# Design review: a minibinder against an Actinoplanes family I36 peptidase inhibitor

Target, a peptidase inhibitor family I36 protein from Actinoplanes (possibly one domain of it): MKKKILSYVGAAVIASTGVAVATASPAFAAGGCSAASNPTVQVCVNHGDDGNSTRGDFYINRTPDSSVYYYRSSFIVNNAERNLGGYVRITSTGRKCCTYIGLATLPISTKTVKTRVRIYTSTKALHMTVDSPAISVRN

Starting design, a 73-residue minibinder: MEERIARAKREAAKYLEGGKTPEEVIRLAERLGKPDRAEAIRNAVELAALDPEGARYYYEQIRYTYRYLRRLQ

The two are predicted to dock like this:
Amino acid sequence: MKKKILSYVGAAVIASTGVAVATASPAFAAGGCSAASNPTVQVCVNHGDDGNSTRGDFYINRTPDSSVYYYRSSFIVNNAERNLGGYVRITSTGRKCCTYIGLATLPISTKTVKTRVRIYTSTKALHMTVDSPAISVRN
Amino acid sequence: MEERIARAKREAAKYLEGGKTPEEVIRLAERLGKPDRAEAIRNAVELAALDPEGARYYYEQIRYTYRYLRRLQ
């Protein structure tokens, strides 16, 4: 078995459920994804590779149809929605990468950030909303 | 749609120092081992083309990414 280093704080902090390692840092030292069991979408958050942003991406897990037709993505920062994008047509399964929110655009504080994805029908009716776990960041 | 994407690329280039195009920034990201940044730029161009009224957000993301990549060189 390959060696894995996993961190857990509160709700699911990372993608692996087979190994539990408590982190000593704020709620999420590493990124994480929403439940893999969701048959439609899995939403993820991580630290940005520049040390000054948070990255969002997500996976569309089912073949698009009239009920899984558009998405909009955003970030949730301390329960406030930021950077809500426009309607984007879902044309395929797979990874939708990537959005970033720069920490310099946020208040200087410790804060939580999640990625939010909303899935819409072909008539732009809201079908579901899925959030990643929260990641704790400090600028 | 091709015309809208071409327009979005021209608008994005106005945000990039040194006369860079989005394609050049994508290649830079790939060269520097930042494939998620390259993909983010590809998607930002397409998103800007789909939503011209909200496009400034995407152009600013492309600019920020380019400035980050320049610091890595």
């Amino acid at each position: 078995m390959k060696k894995k280093i996993l961190s857990y704080v509160g709700a699911a902090v990372i993608a692996s459920t087979g190994v539990a390692v408590a982190t000593a840092s704020p709620a999420f030292a590493a990124g994480g994804c929403s439940a893999a069991s969701n048959p439609t979408v899995q939403v993820c958050v991580n630290h940005g590779d520049d040390g000054n942003s948070t990255r969002g991406d997500f996976y569309i897990n089912r073949t698009p149809d009239s009920s899984v037709y558009y998405y909009r993505s955003s970030f949730i920062v301390n329960n406030a929605e930021r950077n809500l994008g426009g309607y984007v047509r879902i044309t395929s399964t797979g990874r939708k990468c990537c959005t970033y929110i720069g920490l310099a655009t946020l208040p200087i504080s410790t804060k939580t950030v999640k990625t939010r994805v909303r899935i819409y029908t072909s008539t732009k009716a809201l079908h579901m909303t899925v959030d990643s776990p929260a990641i704790s960041v400090r600028n | 749609m091709e015309e809208r994407i071409a327009r979005a690329k021209r608008e994005a280039a106005k945000y990039l120092e040194g006369g860079k195009t989005p394609e050049e920034v994508i290649r830079l990201a790939e060269r520097l081992g930042k494939p998620d940044r390259a993909e983010a730029i590809r998607n930002a161009v397409e998103l800007a083309a789909l939503d011209p009224e909200g496009a400034r957000y995407y152009y600013e993301q492309i600019r920020y990414t380019y400035r980050y990549l320049r610091r890595l060189q």

The site spans strands and loops of the target. Acidic Asp49 and Asp50 and basic Arg55 and Arg95 offer salt bridges, while Asn83, Val88, Cys97, Cys98 and Tyr100 offer packing surface. The binder meets them mainly with its third and fourth helices.

All structures and binding effects described here are computed, and none is measured. Each mutant is built on and compared with the template, the best design up to that point. Changes always refer to binder residues.

## 1. Along helix 3

With p.Glu39Pro + p.Ala40Glu + p.Leu47Asp, predicted affinity decreases sharply. In the template, binder Glu39 rests on target Cys97, Ala40 on target Cys98 and Tyr100, and Leu47 on target Val88. The mutant has no reliable pose. Proline may disrupt the helix, and the new carboxylates would put charge against largely nonpolar surfaces. The starting design remains the template.

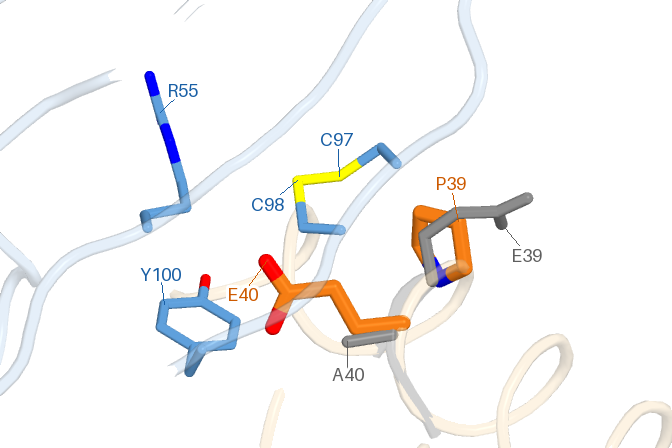
Changes p.Ala40Glu + p.Glu39Pro laid onto the template pose, with old side chains in gray, new ones in orange, and target Arg55, Cys97, Cys98 and Tyr100 in blue. Each close-up shows one of several predicted models, with close polar atoms joined by dashes; the text goes by what most predictions agree on, which may be fewer bonds.

## 2. Positions 43, 50 and 57

The combination p.Asn43His + p.Leu50Val + p.Tyr57Phe is expected to enhance affinity greatly. Binder His43 keeps the asparagine's hydrogen bond to the target Cys97 backbone, adds one to target Tyr71, and packs against target Lys96 and Cys97. Val50 touches target Gly86, whereas leucine had no lasting contact, and Phe57 lies on target Asn83 as tyrosine did.

Elsewhere, binder Asp51 gains packing on target Gly86, Gln61 gains packing on target Tyr100, and Tyr68 adds a hydrogen bond to target Asp49. Leu47 largely lets go of target Val88. The histidine ring, able both to pack and to hydrogen-bond, plausibly helps, but no mutant isolates it. All three changes enter the template.

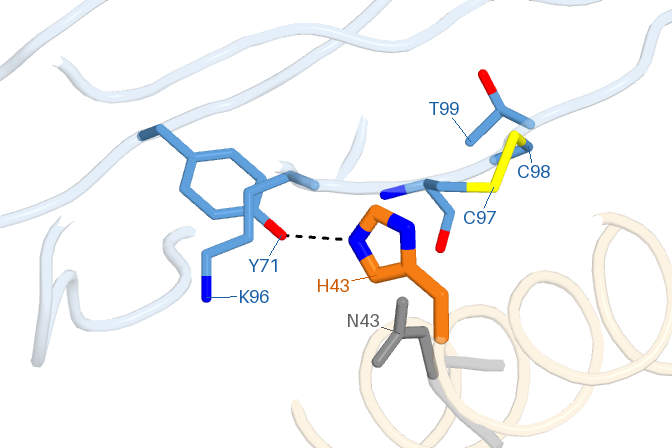
Change p.Asn43His with target Tyr71, Lys96, Cys97, Cys98 and Thr99.

## 3. Positions 37, 46 and 68

For p.Arg37Gln + p.Glu46Thr + p.Tyr68Gln, computed binding goes down steeply. Binder Arg37 normally forms salt bridges with target Asp49 and Asp50 and leans on target Tyr100. Tyr68 covers the same aspartates and hydrogen-bonds to Asp49, while Glu46 packs on target Val88. No trustworthy complex emerges, perhaps because glutamine supplies neither the charge nor the ring that this acidic loop engages.

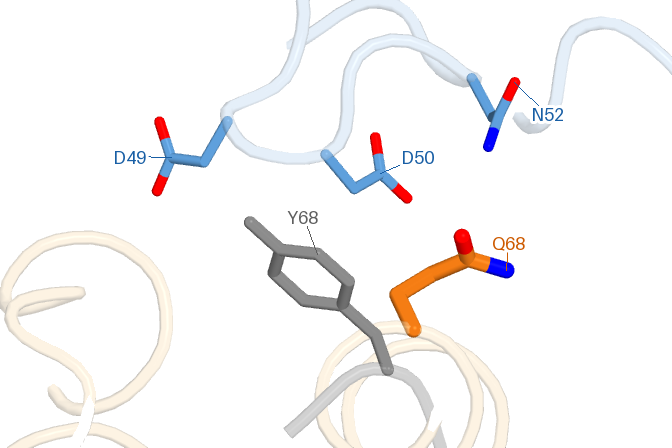
Change p.Tyr68Gln with target Asp49, Asp50 and Asn52.

## 4. A loop lysine and two aromatics

Predicted affinity is much lower with p.Lys34Leu + p.Phe57Val + p.Tyr58Leu. Binder Lys34 forms a salt bridge with target Asp49, which Leu34 only grazes. Val57 loses the phenylalanine's packing on target Asn83, and Leu58 loses the tyrosine's faint contact with target Asn83 and Gly85. Lost charge pairing and shorter reach probably weaken separate parts of the interface.

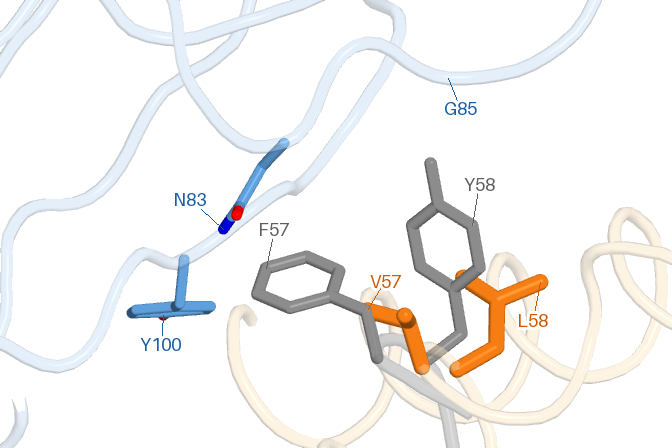
Changes p.Phe57Val + p.Tyr58Leu with target Asn83, Gly85 and Tyr100.

## 5. Facing the cysteines

The mutant p.Glu39Phe + p.Ala40Ile + p.His43Met is expected to reduce affinity severely. All three binder positions face the target's Cys97–Cys98 stretch in the template, and the mutant cannot be placed with confidence. Isoleucine may crowd the space alanine fills, and methionine is poorly suited to histidine's hydrogen bonds. Extra hydrophobicity does not appear to be enough here.

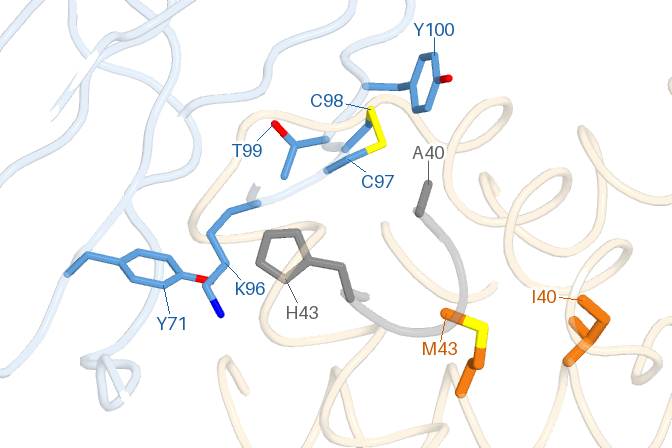
Changes p.His43Met + p.Ala40Ile overlaid on the template pose, with target Tyr71 and Lys96 through Tyr100.

## 6. Positions 37, 46 and 57

Introducing p.Arg37Asn + p.Glu46Phe + p.Phe57Leu makes predicted affinity decrease greatly. The binding mode becomes uncertain, so only the old contacts guide interpretation. At binder position 37, short, neutral asparagine cannot form salt bridges with target Asp49 and Asp50. Leucine removes the flat ring from target Asn83, and Phe46 might be too bulky beside target Val88.

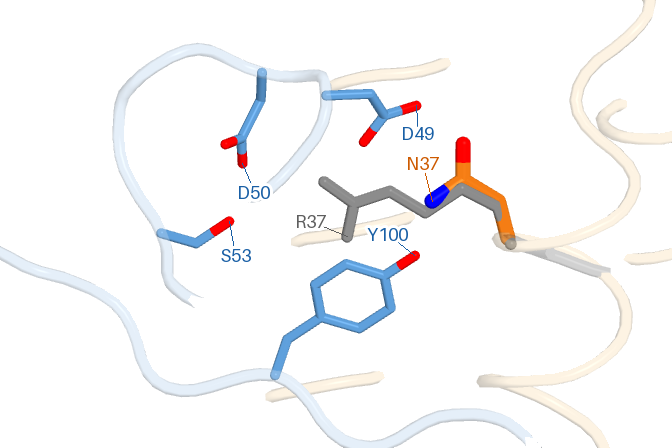
Change p.Arg37Asn on the template pose, with target Asp49, Asp50, Ser53 and Tyr100.

## 7. Helix 3 and the following loop

Computed binding goes down markedly for p.Glu39Val + p.Ala40Trp + p.Asp51Tyr. No dependable pose is found. Binder Ala40 packs against target Cys98 and Tyr100 with just a methyl group, so tryptophan could force the helix away. Valine also shortens the side chain facing target Cys97, and tyrosine enlarges the one facing target Gly86.

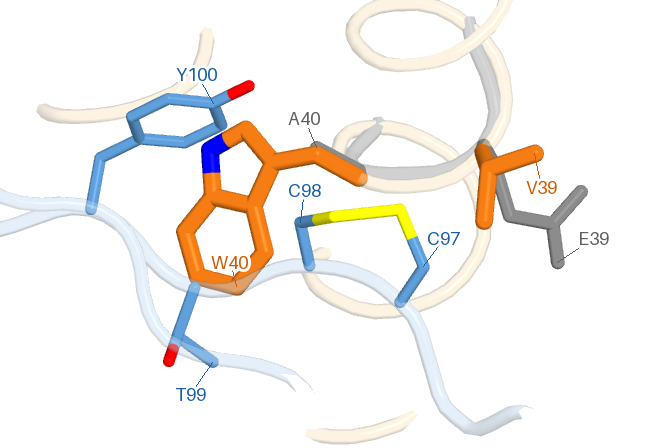
Changes p.Ala40Trp + p.Glu39Val superimposed on the template pose, with target Cys97 through Tyr100.

## 8. Three charged residues

With p.Lys34Ala + p.Glu46Asp + p.Asp51Val, predicted affinity is far lower. Alanine removes the amine that pairs binder position 34 with target Asp49. Asp46 keeps its charge but may fall short of target Val88, and Val51 puts a branched, nonpolar group by target Gly86. These remain inferences, since the mutant's placement is unresolved.

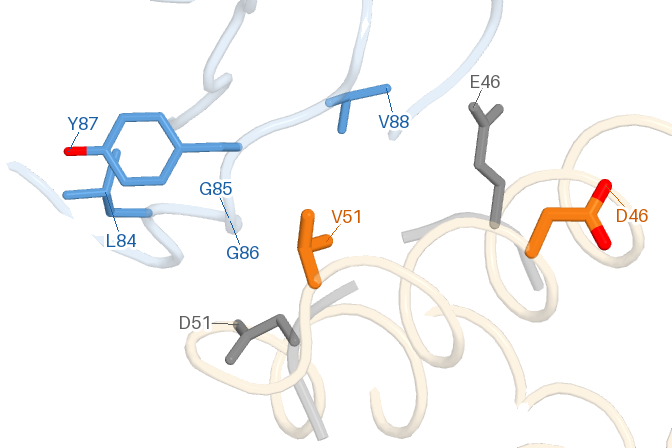
Changes p.Asp51Val + p.Glu46Asp with target Leu84 through Val88.

## 9. Positions 34, 39 and 50

The changes p.Lys34Glu + p.Glu39Asp + p.Val50Phe are expected to reduce affinity strongly. Reversing the charge at binder position 34 probably turns attraction to target Asp49 into repulsion. Asp39 has less chain to lay against target Cys97, and Phe50 needs more room than valine beside target Gly86. No convincing complex is available to separate these possibilities.

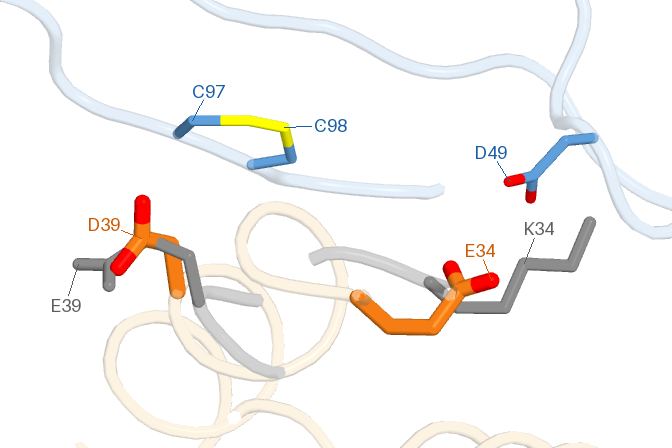
Changes p.Glu39Asp + p.Lys34Glu with target Asp49, Cys97 and Cys98.

## 10. Positions 37, 57 and 68

Predicted affinity decreases substantially for p.Arg37Gln + p.Phe57His + p.Tyr68Ser. As in mutant 3, the binder gives up both the arginine and the tyrosine that engage target Asp49 and Asp50, and its pose is again unreliable. Serine retains a hydroxyl but lacks tyrosine's reach. Histidine offers target Asn83 a smaller, more polar ring, with unknown effect on its own.

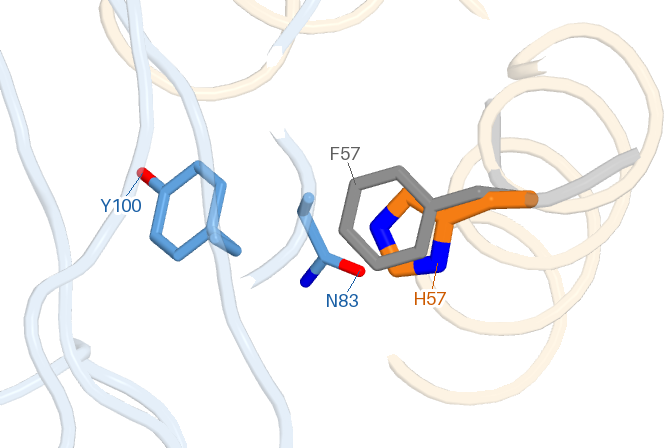
Change p.Phe57His laid onto the template pose, with target Asn83 and Tyr100.

## 11. Positions 37, 51 and 68

For p.Arg37Leu + p.Asp51Gly + p.Tyr68Lys, computed binding goes down a long way. Binder Lys68 could in principle pair with target Asp49 or Asp50, but it does not rescue a design lacking Arg37, and no clear binding mode appears. This hints that the placement of positive charge matters. Glycine also removes the side chain beside target Gly86 and may loosen the binder's loop.

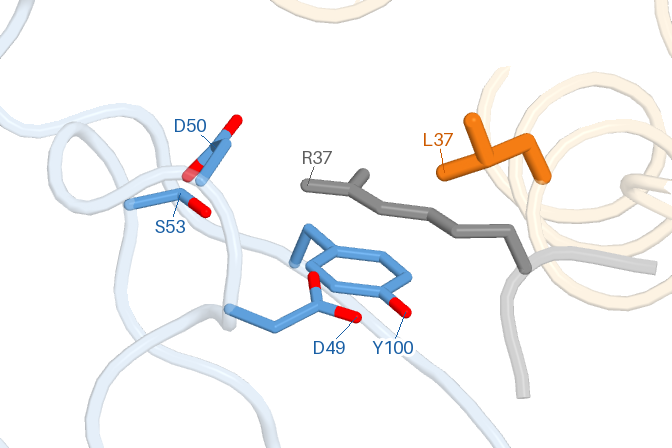
Change p.Arg37Leu with target Asp49, Asp50, Ser53 and Tyr100.

## 12. Positions 36, 47 and 57

Predicted affinity is considerably lower for p.Asp36Glu + p.Leu47Phe + p.Phe57His. Binder Asp36 bridges target Arg55 and Arg95 while packing on target Cys97 and Cys98, so even one extra methylene might misplace its carboxylate. Phe47 adds bulk where leucine only brushes target Val88 and Thr99. The pose is doubtful, and His57, shared with mutant 10, could also be responsible.

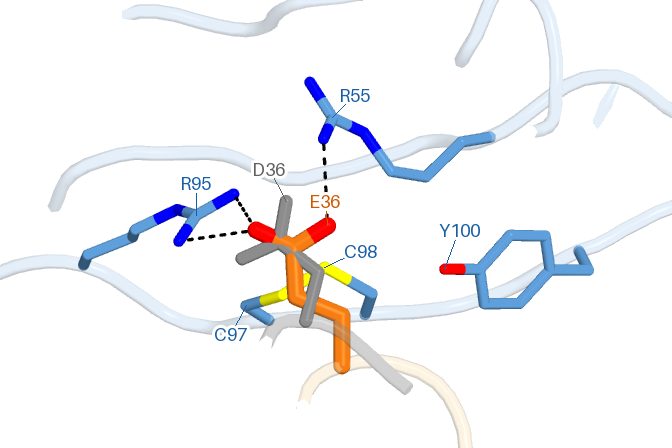
Change p.Asp36Glu with target Arg55, Arg95, Cys97, Cys98 and Tyr100.

## 13. Positions 37, 46 and 64

The set p.Arg37Ser + p.Glu46Asp + p.Tyr64Ile is expected to reduce affinity by a wide margin. In the template, target Asp50 receives a salt bridge from binder Arg37 and a hydrogen bond from binder Tyr64. The replacements can reproduce neither, and Asp46 shortens the reach toward target Val88. Together these losses may explain why no credible pose results.

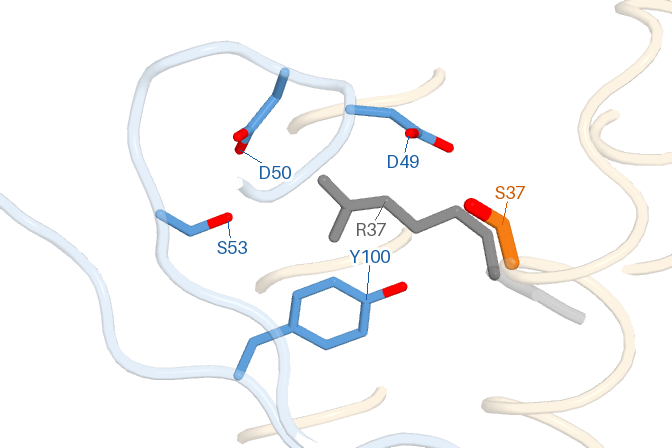
Change p.Arg37Ser with target Asp49, Asp50, Ser53 and Tyr100.

## 14. Positions 43, 46 and 57

With p.His43Phe + p.Glu46Tyr + p.Phe57Met, predicted affinity decreases heavily. Phenylalanine keeps a ring at binder position 43 but lacks histidine's polarity near target Tyr71 and Cys97. Tyr46 adds bulk by target Val88, and flexible methionine replaces the ring on target Asn83. The modelled complex is too uncertain to show which matters most.

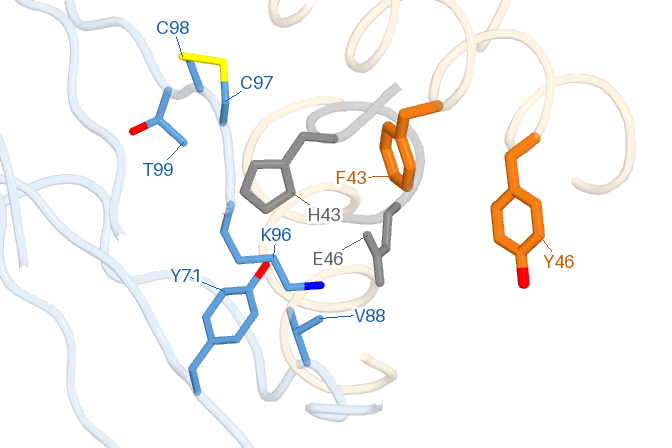
Changes p.His43Phe + p.Glu46Tyr overlaid on the template pose, with target Tyr71, Val88 and Lys96 through Thr99.

## 15. Positions 39, 58 and 68

Computed binding goes down drastically with p.Glu39Asp + p.Tyr58Phe + p.Tyr68Glu. Binder Glu68 would bring negative charge to target Asp49 and Asp50 in place of tyrosine's hydrogen bonds and packing, making repulsion a likely cause. The other changes look milder, trimming side chains near target Cys97 and Asn83, but the lack of a reliable pose leaves this open.

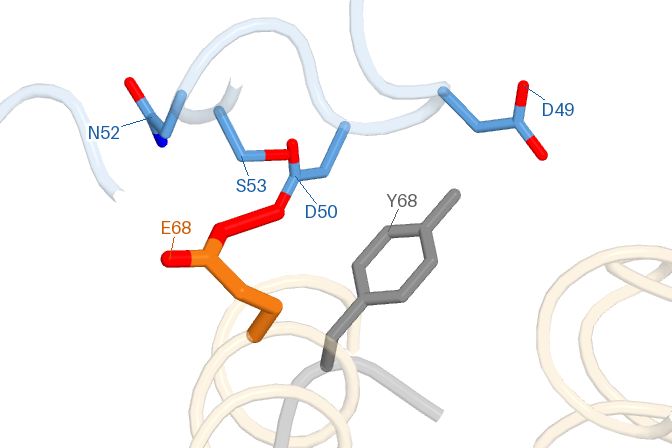
Change p.Tyr68Glu with target Asp49, Asp50, Asn52 and Ser53.

## 16. Positions 54, 63 and 65

Predicted affinity increases clearly with p.Gly54Asn + p.Arg63Ala + p.Thr65Asn. None of the original binder residues holds a steady target contact. Asn65 now packs on target Tyr100, Asn54 skims the target's Leu84–Gly86 loop, and Ala63 remains out of contact.

Binder Leu47 regains target Val88, Asp51 hydrogen-bonds to the target Gly86 backbone, and Phe57 adds packing on target Thr99. Meanwhile His43 loses its hydrogen bonds, so they appear dispensable here, and Tyr68 loses its bond to the target Asp49 backbone. The gain may reflect a broader contact surface, though no single change can be credited. All three are kept.

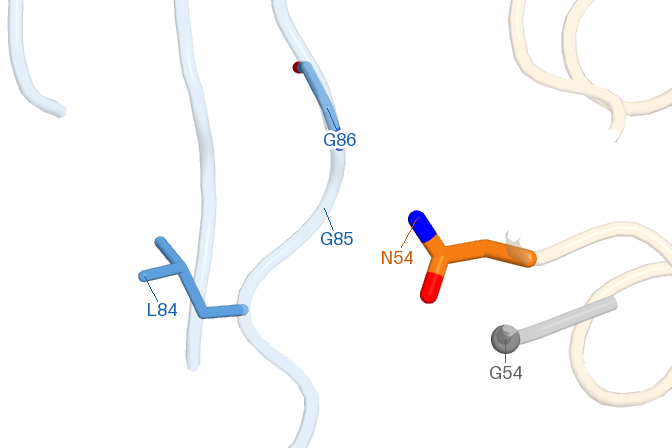
Change p.Gly54Asn with target Leu84, Gly85 and Gly86.

## What this target wants from a binder

Mutant 16 is the best design, with a confidently modelled interface and predicted affinity far higher than at the start. It carries p.Asn43His + p.Leu50Val + p.Gly54Asn + p.Tyr57Phe + p.Arg63Ala + p.Thr65Asn.

Final sequence: MEERIARAKREAAKYLEGGKTPEEVIRLAERLGKPDRAEAIRHAVELAAVDPENARFYYEQIAYNYRYLRRLQ

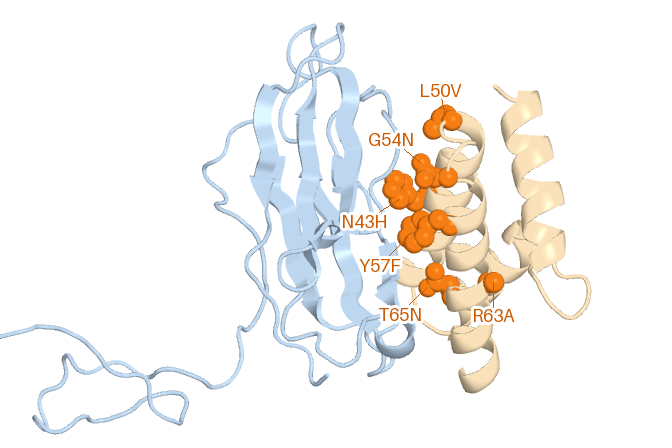
The final complex, with the target in pale blue, the binder in pale orange, and side chains that differ from the start as orange spheres.

The predictions favor complementary charges, although every change is tested in combination, so individual preferences are inferred. Binder Lys34 and Arg37 supply long, basic side chains to target Asp49 and Asp50, with Tyr64 and Tyr68 adding rings and hydroxyls around the same loop. Binder Asp36 supplies a short acid to target Arg55 and Arg95.

They also favor close packing. The binder presents small Ala40 to target Cys98 and Tyr100, Glu39 and polar His43 to target Cys97, and aliphatic Leu47 to target Val88. Its Asp51 hydrogen-bonds to the target Gly86 backbone, and Phe57 spreads its ring over target Asn83, Thr99 and Ile101. The amide side chains of binder Gln61 and Asn65 rest on target Tyr100, with Gln61 also bonding to its backbone.

The predictions disfavor combinations that remove the binder's basic residues at 34 or 37, put acids at 34 or 68, enlarge Ala40, or replace Phe57 or Tyr68 with smaller or nonaromatic side chains. They favor preserving the charge pairs while extending contact from neighboring positions that do not yet touch the target.